Student: The target is a MazG-like NTP pyrophosphohydrolase domain protein from Methanopyri, with this sequence: MRSQILGLKGLLPRKDRAVEVSTGARLVEEAIEVRNAVRSGNREALIEELGDLLIEVEAFLTAHDIDLEEIVERQRTKQRELGQMEG

The starting design is a 93-residue minibinder: SEEEELKKKAKKLGKEDLEDIKSGKFKSSGEDIKVAAGVVIVLAFSLDDELFEEAYKLAQESVNEKAENEEIKKLALILLGVAGIVHEENKNQ

Co-folded model of the target and the binder:
Amino acid sequence: MRSQILGLKGLLPRKDRAVEVSTGARLVEEAIEVRNAVRSGNREALIEELGDLLIEVEAFLTAHDIDLEEIVERQRTKQRELGQMEG
Amino acid sequence: SEEEELKKKAKKLGKEDLEDIKSGKFKSSGEDIKVAAGVVIVLAFSLDDELFEEAYKLAQESVNEKAENEEIKKLALILLGVAGIVHEENKNQ
């Protein structure tokens, strides 16, 4: 089954919780659910909550007009620099 | 407020998870990376710079050393980047 995480219909974060989306509170709430799923060993819950977390990531990026590709590139650069410095 | 309660919860849970990761409780391949990334996001909201920096470095090292799947690695990198942005945004409020 294909993931619908970043392929969701481009939902806009203009609901009751738009502030919590833009501050990252929604992200934190879902990250807590991911940790709970990991600790419980419940794989179905883990897959579901990871999906929900990615939905909130997309909503956060949309609320801030952030390009996902730029985030990935910056993190790859940091990883290369850390590997070079650490030896 | 609900935000303040979430910040307190995030700090408590993130600190517990960070200590468990450091002590070796989550040594499953791939799962420790997901846990570390999740802890970083949780701590980004707590405004505790010291805990956030420690969690961030642990997650970076895990991704660099142990990522077995390119999709999981990309996911972890996305989560690390987003956590950094959340942390900076909350510091500037």
């Amino acid at each position: 089954m294909r993931s619908q995480i970043l392929g969701l219909k481009g939902l806009l974060p203009r609901k009751d919780r738009a502030v919590e989306v833009s501050t990252g509170a929604r992200l934190v709430e879902e990250a807590i659910e991911v940790r709970n799923a990991v600790r419980s060993g419940n794989r179905e819950a883990l897959i579901e909550e990871l999906g929900d977390l990615l939905i909130e990531v997309e909503a956060f990026l949309t609320a801030h007009d952030i390009d996902l590709e730029e985030i990935v590139e910056r993190q790859r650069t940091k990883q290369r620099e850390l590997g070079q410095m650490e030896g | 407020s609900e935000e303040e309660e979430l910040k307190k919860k995030a700090k408590k849970l993130g600190k517990e998870d960070l200590e468990d990761i450091k002590s070796g409780k989550f040594k499953s391949s791939g799962e420790d990376i997901k846990v570390a990334a999740g802890v970083v996001i949780v701590l980004a909201f707590s405004l505790d710079d010291e805990l956030f920096e420690e969690a961030y470095k642990l997650a970076q090292e895990s991704v660099n050393e142990k990522a077995e799947n390119e999709e999981i690695k990309k996911l972890a990198l996305i989560l690390l980047g987003v956590a950094g942005i959340v942390h900076e945004e909350n510091k500037n409020q």

How does it sit on the target?

Tutor: All structures and binding effects here are computed, not measured. On the binder's first helix, Leu6, Lys9 and Leu13 lie along the target helix from Ala25 to Arg35. Binder Asp17 forms salt bridges with target Arg35 and Arg39, and binder Asp20 also pairs with Arg39. Phe26, in a binder loop, rests against target Val38 and Arg39.

The binder's fourth helix lays mostly nonpolar side chains against a target surface that includes Leu53, Leu54, Phe60, Leu68 and Val72. From the third helix, binder Tyr56 hydrogen-bonds to target Gln75. This is our working design until a variant is predicted to bind better.

Student: Does the binder with Asn64→Lys bind the target less well than the working design?

Tutor: No, it is predicted to bind about as well. Asn64, on the third helix, only grazes target Gln79 and Gly83. Lysine makes a backbone hydrogen bond with target Gln79, lies against Leu82 and forms a salt bridge with Glu86. The cost of ordering and desolvating a flexible side chain may offset those gains. Asparagine stays.

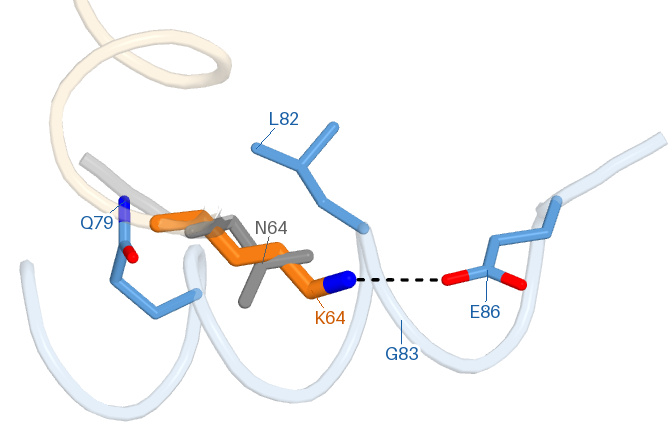
Asn64→Lys, with the old side chain gray, the new one orange, and target Gln79, Leu82, Gly83 and Glu86 blue. In every panel, a dashed line is a polar contact in that particular model; a bond that most other predictions lack is treated as absent in the text.

Student: Does binding get worse or better with Val86→Thr?

Tutor: Worse, the prediction says. On the fourth helix, valine sits against target Gly24 and Phe60, whereas threonine only brushes Thr23 and Phe60. The two side chains are similar in size, so the likely problem is trading a methyl for a hydroxyl beside an aromatic ring.

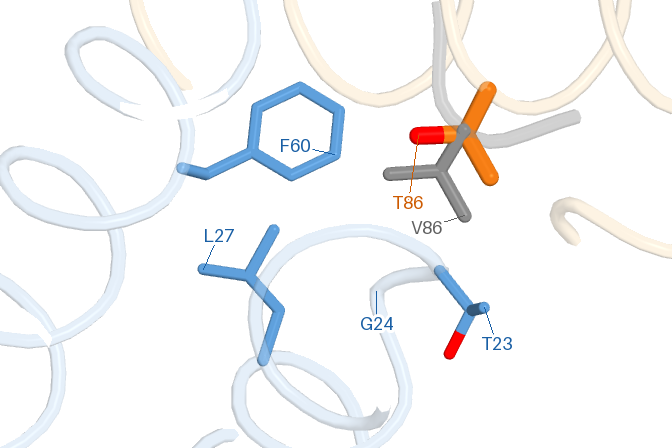
Val86→Thr beside target Thr23, Gly24, Leu27 and Phe60.

Student: How would you categorise Phe45→Tyr: affinity-enhancing, affinity-reducing or affinity-neutral?

Tutor: Affinity-neutral, as modelled. Neither ring keeps a steady contact with the target from this second-helix position, so the added hydroxyl presumably has little to act on.

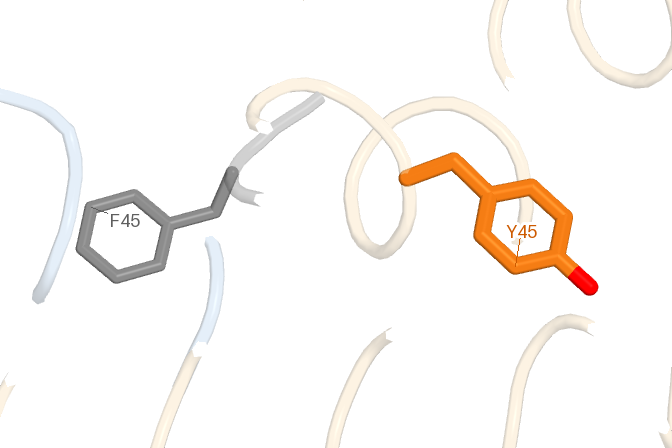
Phe45→Tyr, with the old binder laid onto the new pose and no target residue near enough to draw.

Student: Suppose I claim that Val35→Ile makes a better binder. Do you agree?

Tutor: I disagree; it's predicted to be about equal. Valine, on the second helix, has no lasting target contact, and the longer isoleucine reaches target Val38. That addition apparently counts for little, and the working design is unchanged.

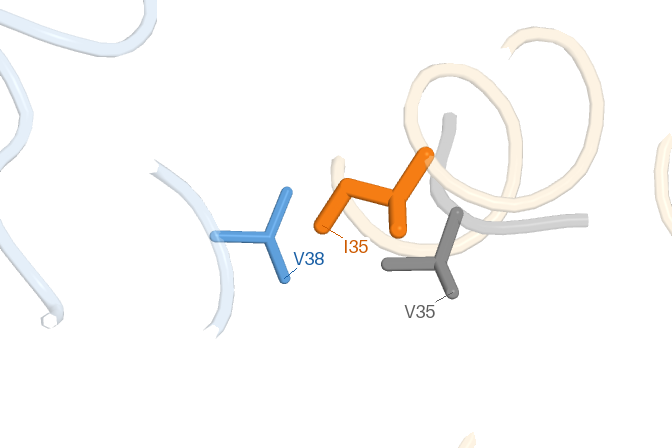
Val35→Ile beside target Val38.

Student: Does the Ile78→Trp design bind less well?

Tutor: Yes, less well in the prediction. Isoleucine, on the fourth helix, meets target Leu68 and Val72. Tryptophan keeps Leu68 but trades Val72 for Leu54, Val57 and Leu61. Although new contacts appear elsewhere, binder Leu77 loses target Gln75 and Gln79, and binder Leu79 loses target Leu53. The bulky ring seems to fit at its neighbours' expense.

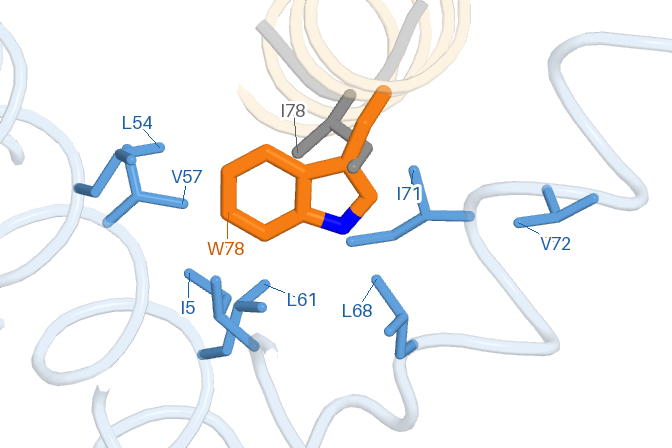
Ile78→Trp among target Leu54, Val57, Leu61, Leu68 and Val72.

Student: Is binding worse or better with Tyr56→His and Gly81→Asp together?

Tutor: Worse is the expectation. Histidine loses the tyrosine's hydrogen bond to target Gln75. On the fourth helix, glycine only skims target Ile71 and Gln75, while aspartate presses against both and pairs with target Lys78. The lost bond or a charge beside nonpolar Ile71 could be responsible, but this design cannot separate them.

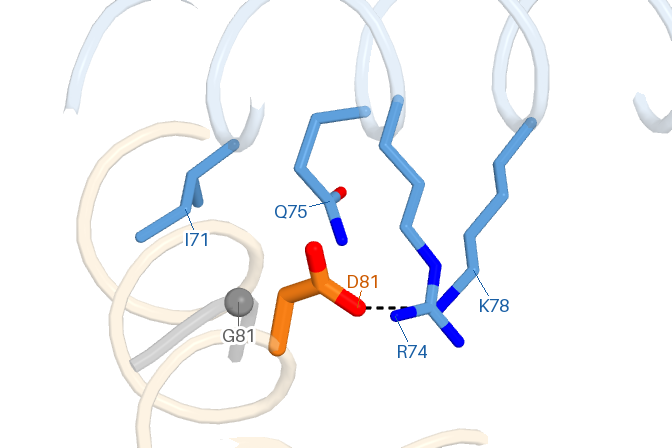
Gly81→Asp with target Ile71, Arg74, Gln75 and Lys78.

Student: Is Asp17→Met affinity-enhancing, affinity-reducing or affinity-neutral?

Tutor: Strongly affinity-reducing, by prediction. Aspartate pairs with target Arg35 and Arg39, and with methionine the binder cannot be placed reliably at all. An uncharged side chain cannot form those salt bridges, which suggests that they help anchor the first helix.

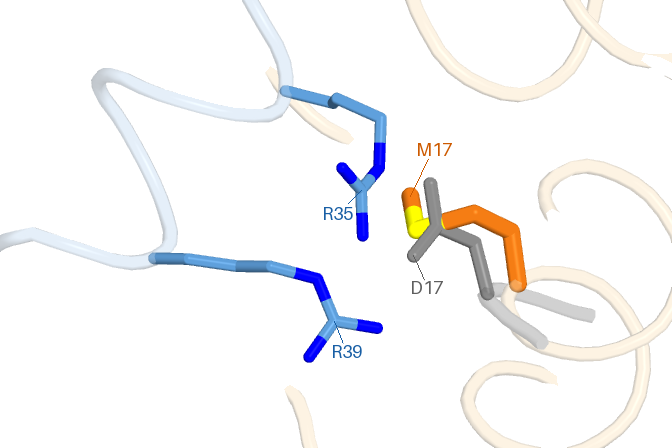
Asp17→Met, laid onto the earlier design's pose, with target Arg35 and Arg39.

Student: My claim is that Phe45→Leu with Val82→Arg improves binding. Agree or disagree?

Tutor: Disagree; it is predicted to bind far worse, and no dependable arrangement of the complex emerges. Binder Phe45 has no steady target contact to lose, while Val82 on the fourth helix touches target Phe60. A long, charged arginine in that nonpolar patch is the likelier cause, though losing Phe45 could also disturb the binder's fold.

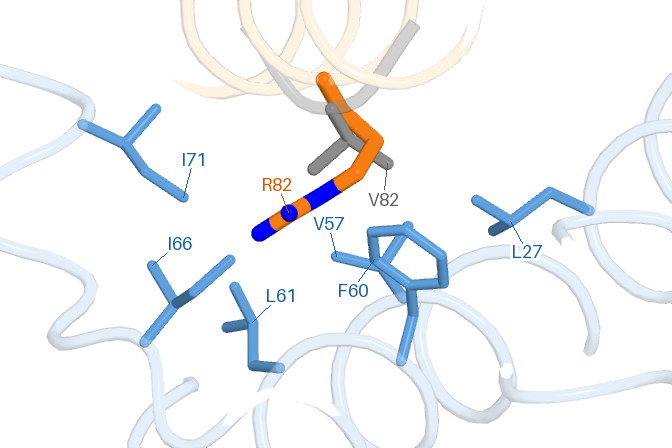
Val82→Arg with target Leu27, Val57, Phe60, Leu61, Ile66 and Ile71.

Student: Does the design with Lys74→Met and Glu89→Met bind less well?

Tutor: No, about as well, as computed. Both lie on the fourth helix. Position 74 touches target Val72 either way. Glu89 hardly reaches target His64, while Met89 settles against Thr23, Phe60 and His64. The extra packing brings the pair no clear benefit, so neither substitution is kept.

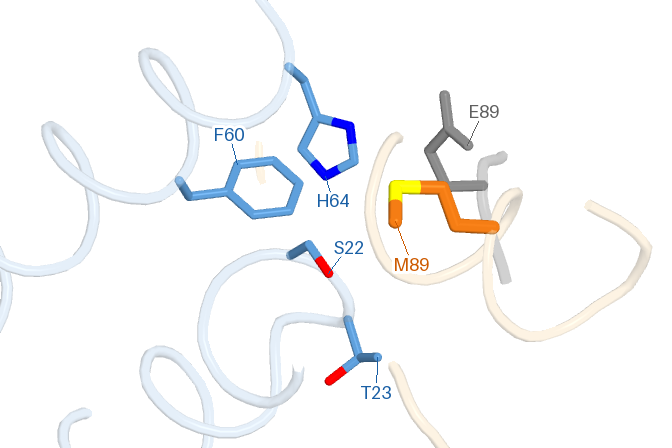
Glu89→Met near target Ser22, Thr23, Phe60 and His64.

Student: Does binding get worse or better with Ala44→Ile?

Tutor: Better, according to the prediction. Alanine, on the second helix, makes no steady target contact. Isoleucine reaches target Ala31, Ile32 and Arg35, probably filling a gap against the same helix that the binder's first helix holds. Ile44 joins the working design.

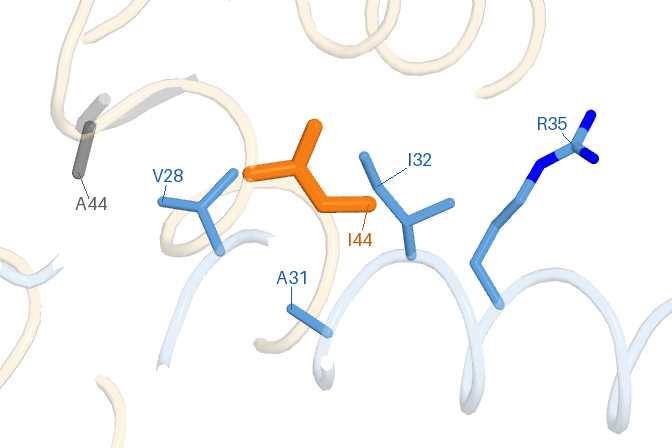
Ala44→Ile, with the old binder laid onto the new pose, beside target Val28, Ala31, Ile32 and Arg35.

Student: Which category fits binder Leu6→Val: affinity-enhancing, reducing or neutral?

Tutor: Affinity-reducing, as modelled. From the first helix, leucine spans target Ala25, Val28 and Glu29, but valine keeps only Val28. Both are nonpolar, so reach appears to matter here.

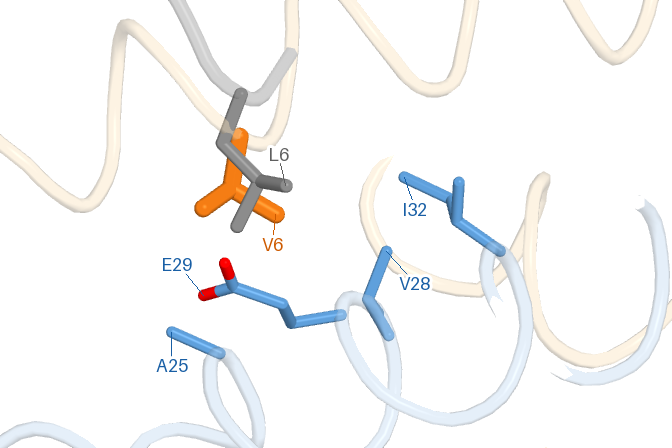
Leu6→Val with target Ala25, Val28, Glu29 and Ile32.

Student: Say I claim that Leu47→Ser beats the working design. Do you agree?

Tutor: I disagree; predicted binding is worse. This loop leucine rests on target Val28, and the small, polar serine holds no target contact. The salt bridge from binder Lys74 to target Glu69 also disappears. Uncovering nonpolar target surface is a plausible cost.

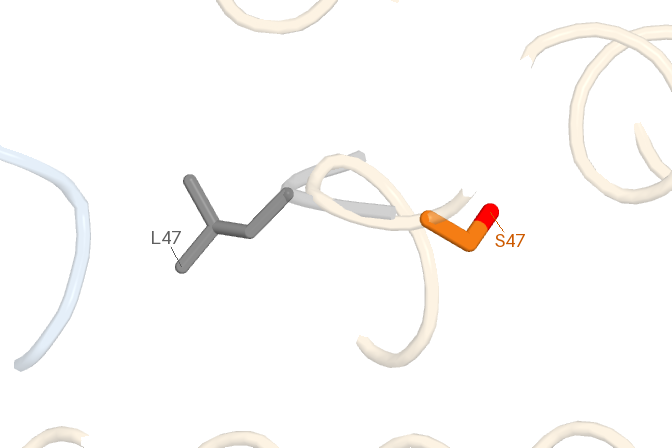
Leu47→Ser, with the old binder laid onto the new pose and no target residue near enough to draw.

Student: With Asp17→Glu and Ile85→Asn, does it bind less well?

Tutor: Yes, it is expected to. Glutamate preserves the salt bridges to target Arg35 and Arg39. On the fourth helix, asparagine keeps target Phe60 and Ile66 but loses Ile71. Other packing shifts too, with binder Val82 leaving target Phe60 and binder Ile44 leaving target Arg35. A polar amide on a nonpolar patch is suspect, but the longer acid may also contribute.

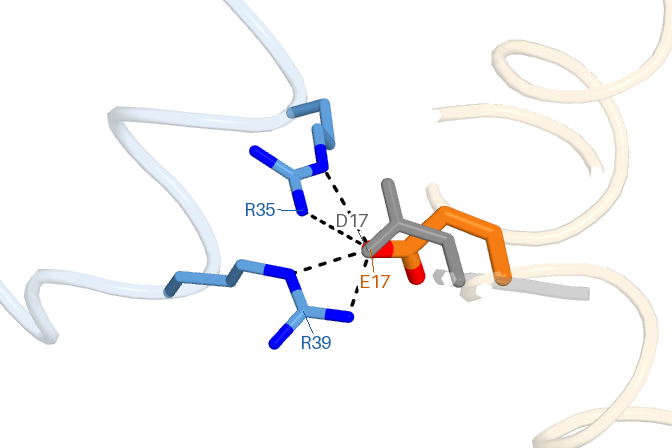
Asp17→Glu with target Arg35 and Arg39.

Student: Is binding worse or better with Glu71→Arg?

Tutor: Most likely neither, going by the prediction. This fourth-helix glutamate only grazes the target's Leu6, and arginine finds no steady partner. The position seems too peripheral for a charge reversal to matter, and glutamate stays.

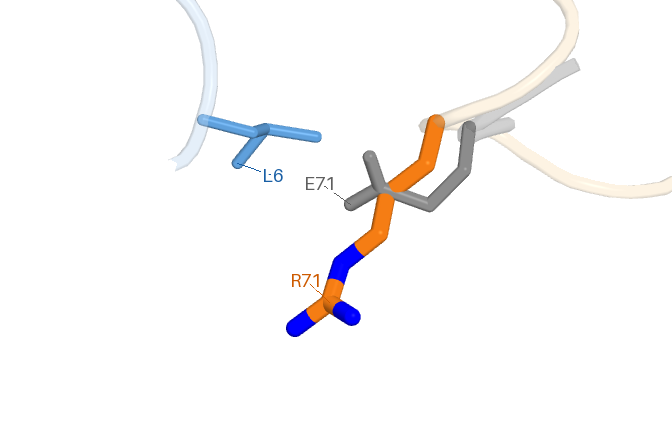
Glu71→Arg near target Leu6.

Student: How do you categorise the effect on affinity of Val40→Met with Val82→Phe?

Tutor: Strongly affinity-reducing, as computed. On the second helix, methionine keeps valine's contacts with target Ala31 and Val34 and adds Leu53. Phenylalanine extends beyond target Phe60 to Leu27, Val57, Leu61 and Ile71. However, binder Lys74, Leu79 and Ile85 lose target Glu69, Leu53 and Phe60, respectively. The larger side chains may overfill the interface, though neither can be blamed alone.

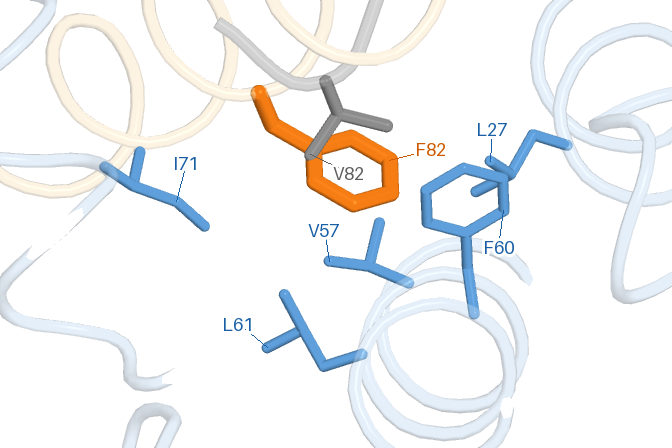
Val82→Phe among target Leu27, Val57, Phe60, Leu61 and Ile71.

Student: The claim is that Leu43→Ala with Asn64→Val gives a better binder. Agree or disagree?

Tutor: Disagree; modelled binding is worse. Alanine gives up the second-helix leucine's packing against target Leu27 and Ala31. Valine loses the hydrogen bond that Asn64 makes to target Gln79 in the current working design. Binder Phe26 also slips off target Arg39, while binder Lys25 brings a like charge near that arginine. Either substitution could contribute.

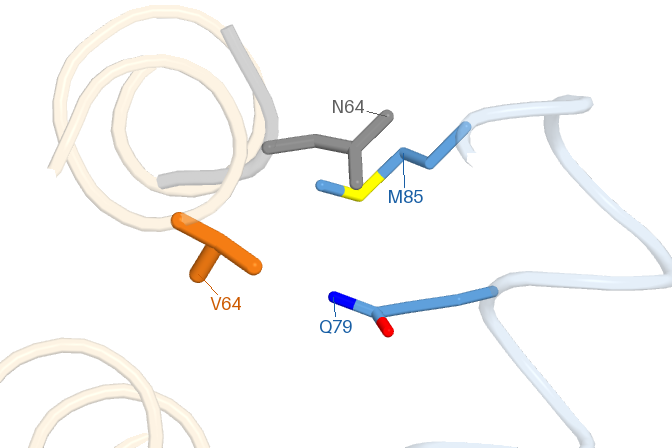
Asn64→Val, with the old binder laid onto the new pose, near target Gln79 and Met85.

Student: Does the design with Phe26→Leu and Gly81→His bind less well?

Tutor: Yes, far less well by prediction. Phenylalanine covers target Val38 and Arg39, whereas leucine scarcely meets Val38. Histidine presses on target Ile71, which glycine only skims. Binder Lys74 also loses target Glu69, and binder Ile78 loses target Val72. A loosened loop, a crowded fourth helix or both could explain it.

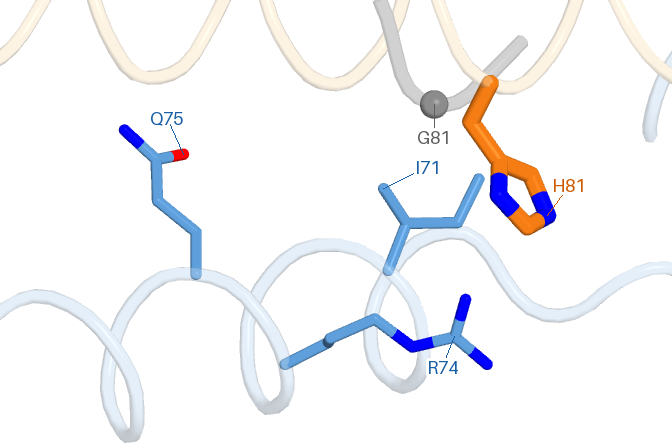
Gly81→His with target Ile71, Arg74 and Gln75.

Student: Does binding get worse or better with Tyr56→Glu and Asn64→Lys?

Tutor: Better, the prediction says, and both enter the working design. Glutamate replaces the hydrogen bond to target Gln75 with a salt bridge to target Lys78. Lysine gives up asparagine's bond to target Gln79, merely brushing it and Gly83, while binder Gln60 now hydrogen-bonds to both glutamines. The neutral result for Asn64→Lys alone hints that Glu56 matters, but that design lacks Ile44, so the credit stays with the pair.

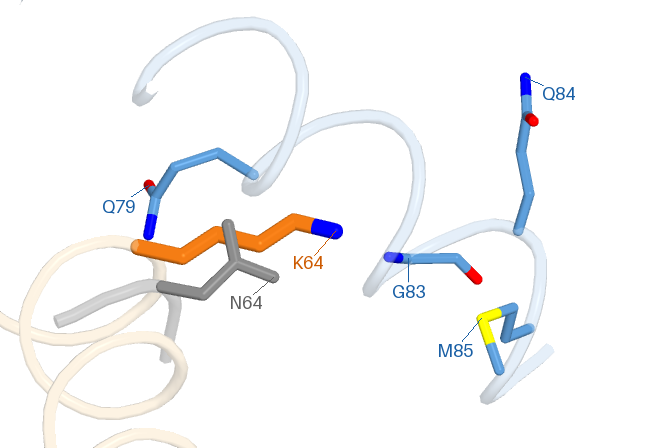
Asn64→Lys near target Gln79, Gly83, Gln84 and Met85.

Student: Which design is best overall?

Tutor: The one carrying Ala44→Ile, Tyr56→Glu and Asn64→Lys. It is predicted to bind far better than the starting design, with a confidently modelled interface. Its sequence is: SEEEELKKKAKKLGKEDLEDIKSGKFKSSGEDIKVAAGVVIVLIFSLDDELFEEAEKLAQESVKEKAENEEIKKLALILLGVAGIVHEENKNQ

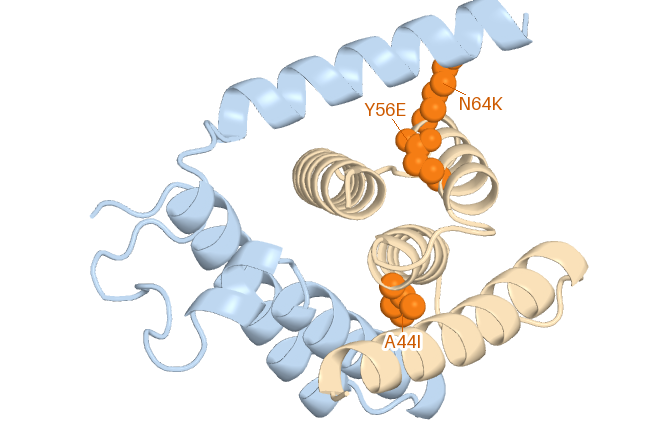
The final complex, with the target pale blue, the binder pale orange and the side chains that differ from the start as orange spheres.

Student: So what does this target want from a binder?

Tutor: The predictions favor acidic side chains facing its positive charges. Binder Asp17 appears especially important at target Arg35 and Arg39, with binder Glu16 and Asp20 alongside. Binder Glu56, introduced with Lys64, meets target Lys78, while binder Gln60 bonds to the nearby glutamines.

They also favor nonpolar side chains long enough to reach the target helix around Val28, Ala31 and Ile32: binder Leu6, Ile44 and Leu47, and possibly Leu43. On the fourth helix, they favor moderately sized aliphatic residues, namely Ile78 and Val86. Paired substitutions suggest, less firmly, keeping Val82, Ile85, the small Gly81 and the loop's aromatic Phe26.

The things to avoid are removing the charge at binder position 17, shortening the nonpolar anchors, placing polar groups against target Phe60, and crowding the fourth helix with large rings. In these models, bulk that gains contacts for one residue often costs its neighbours theirs.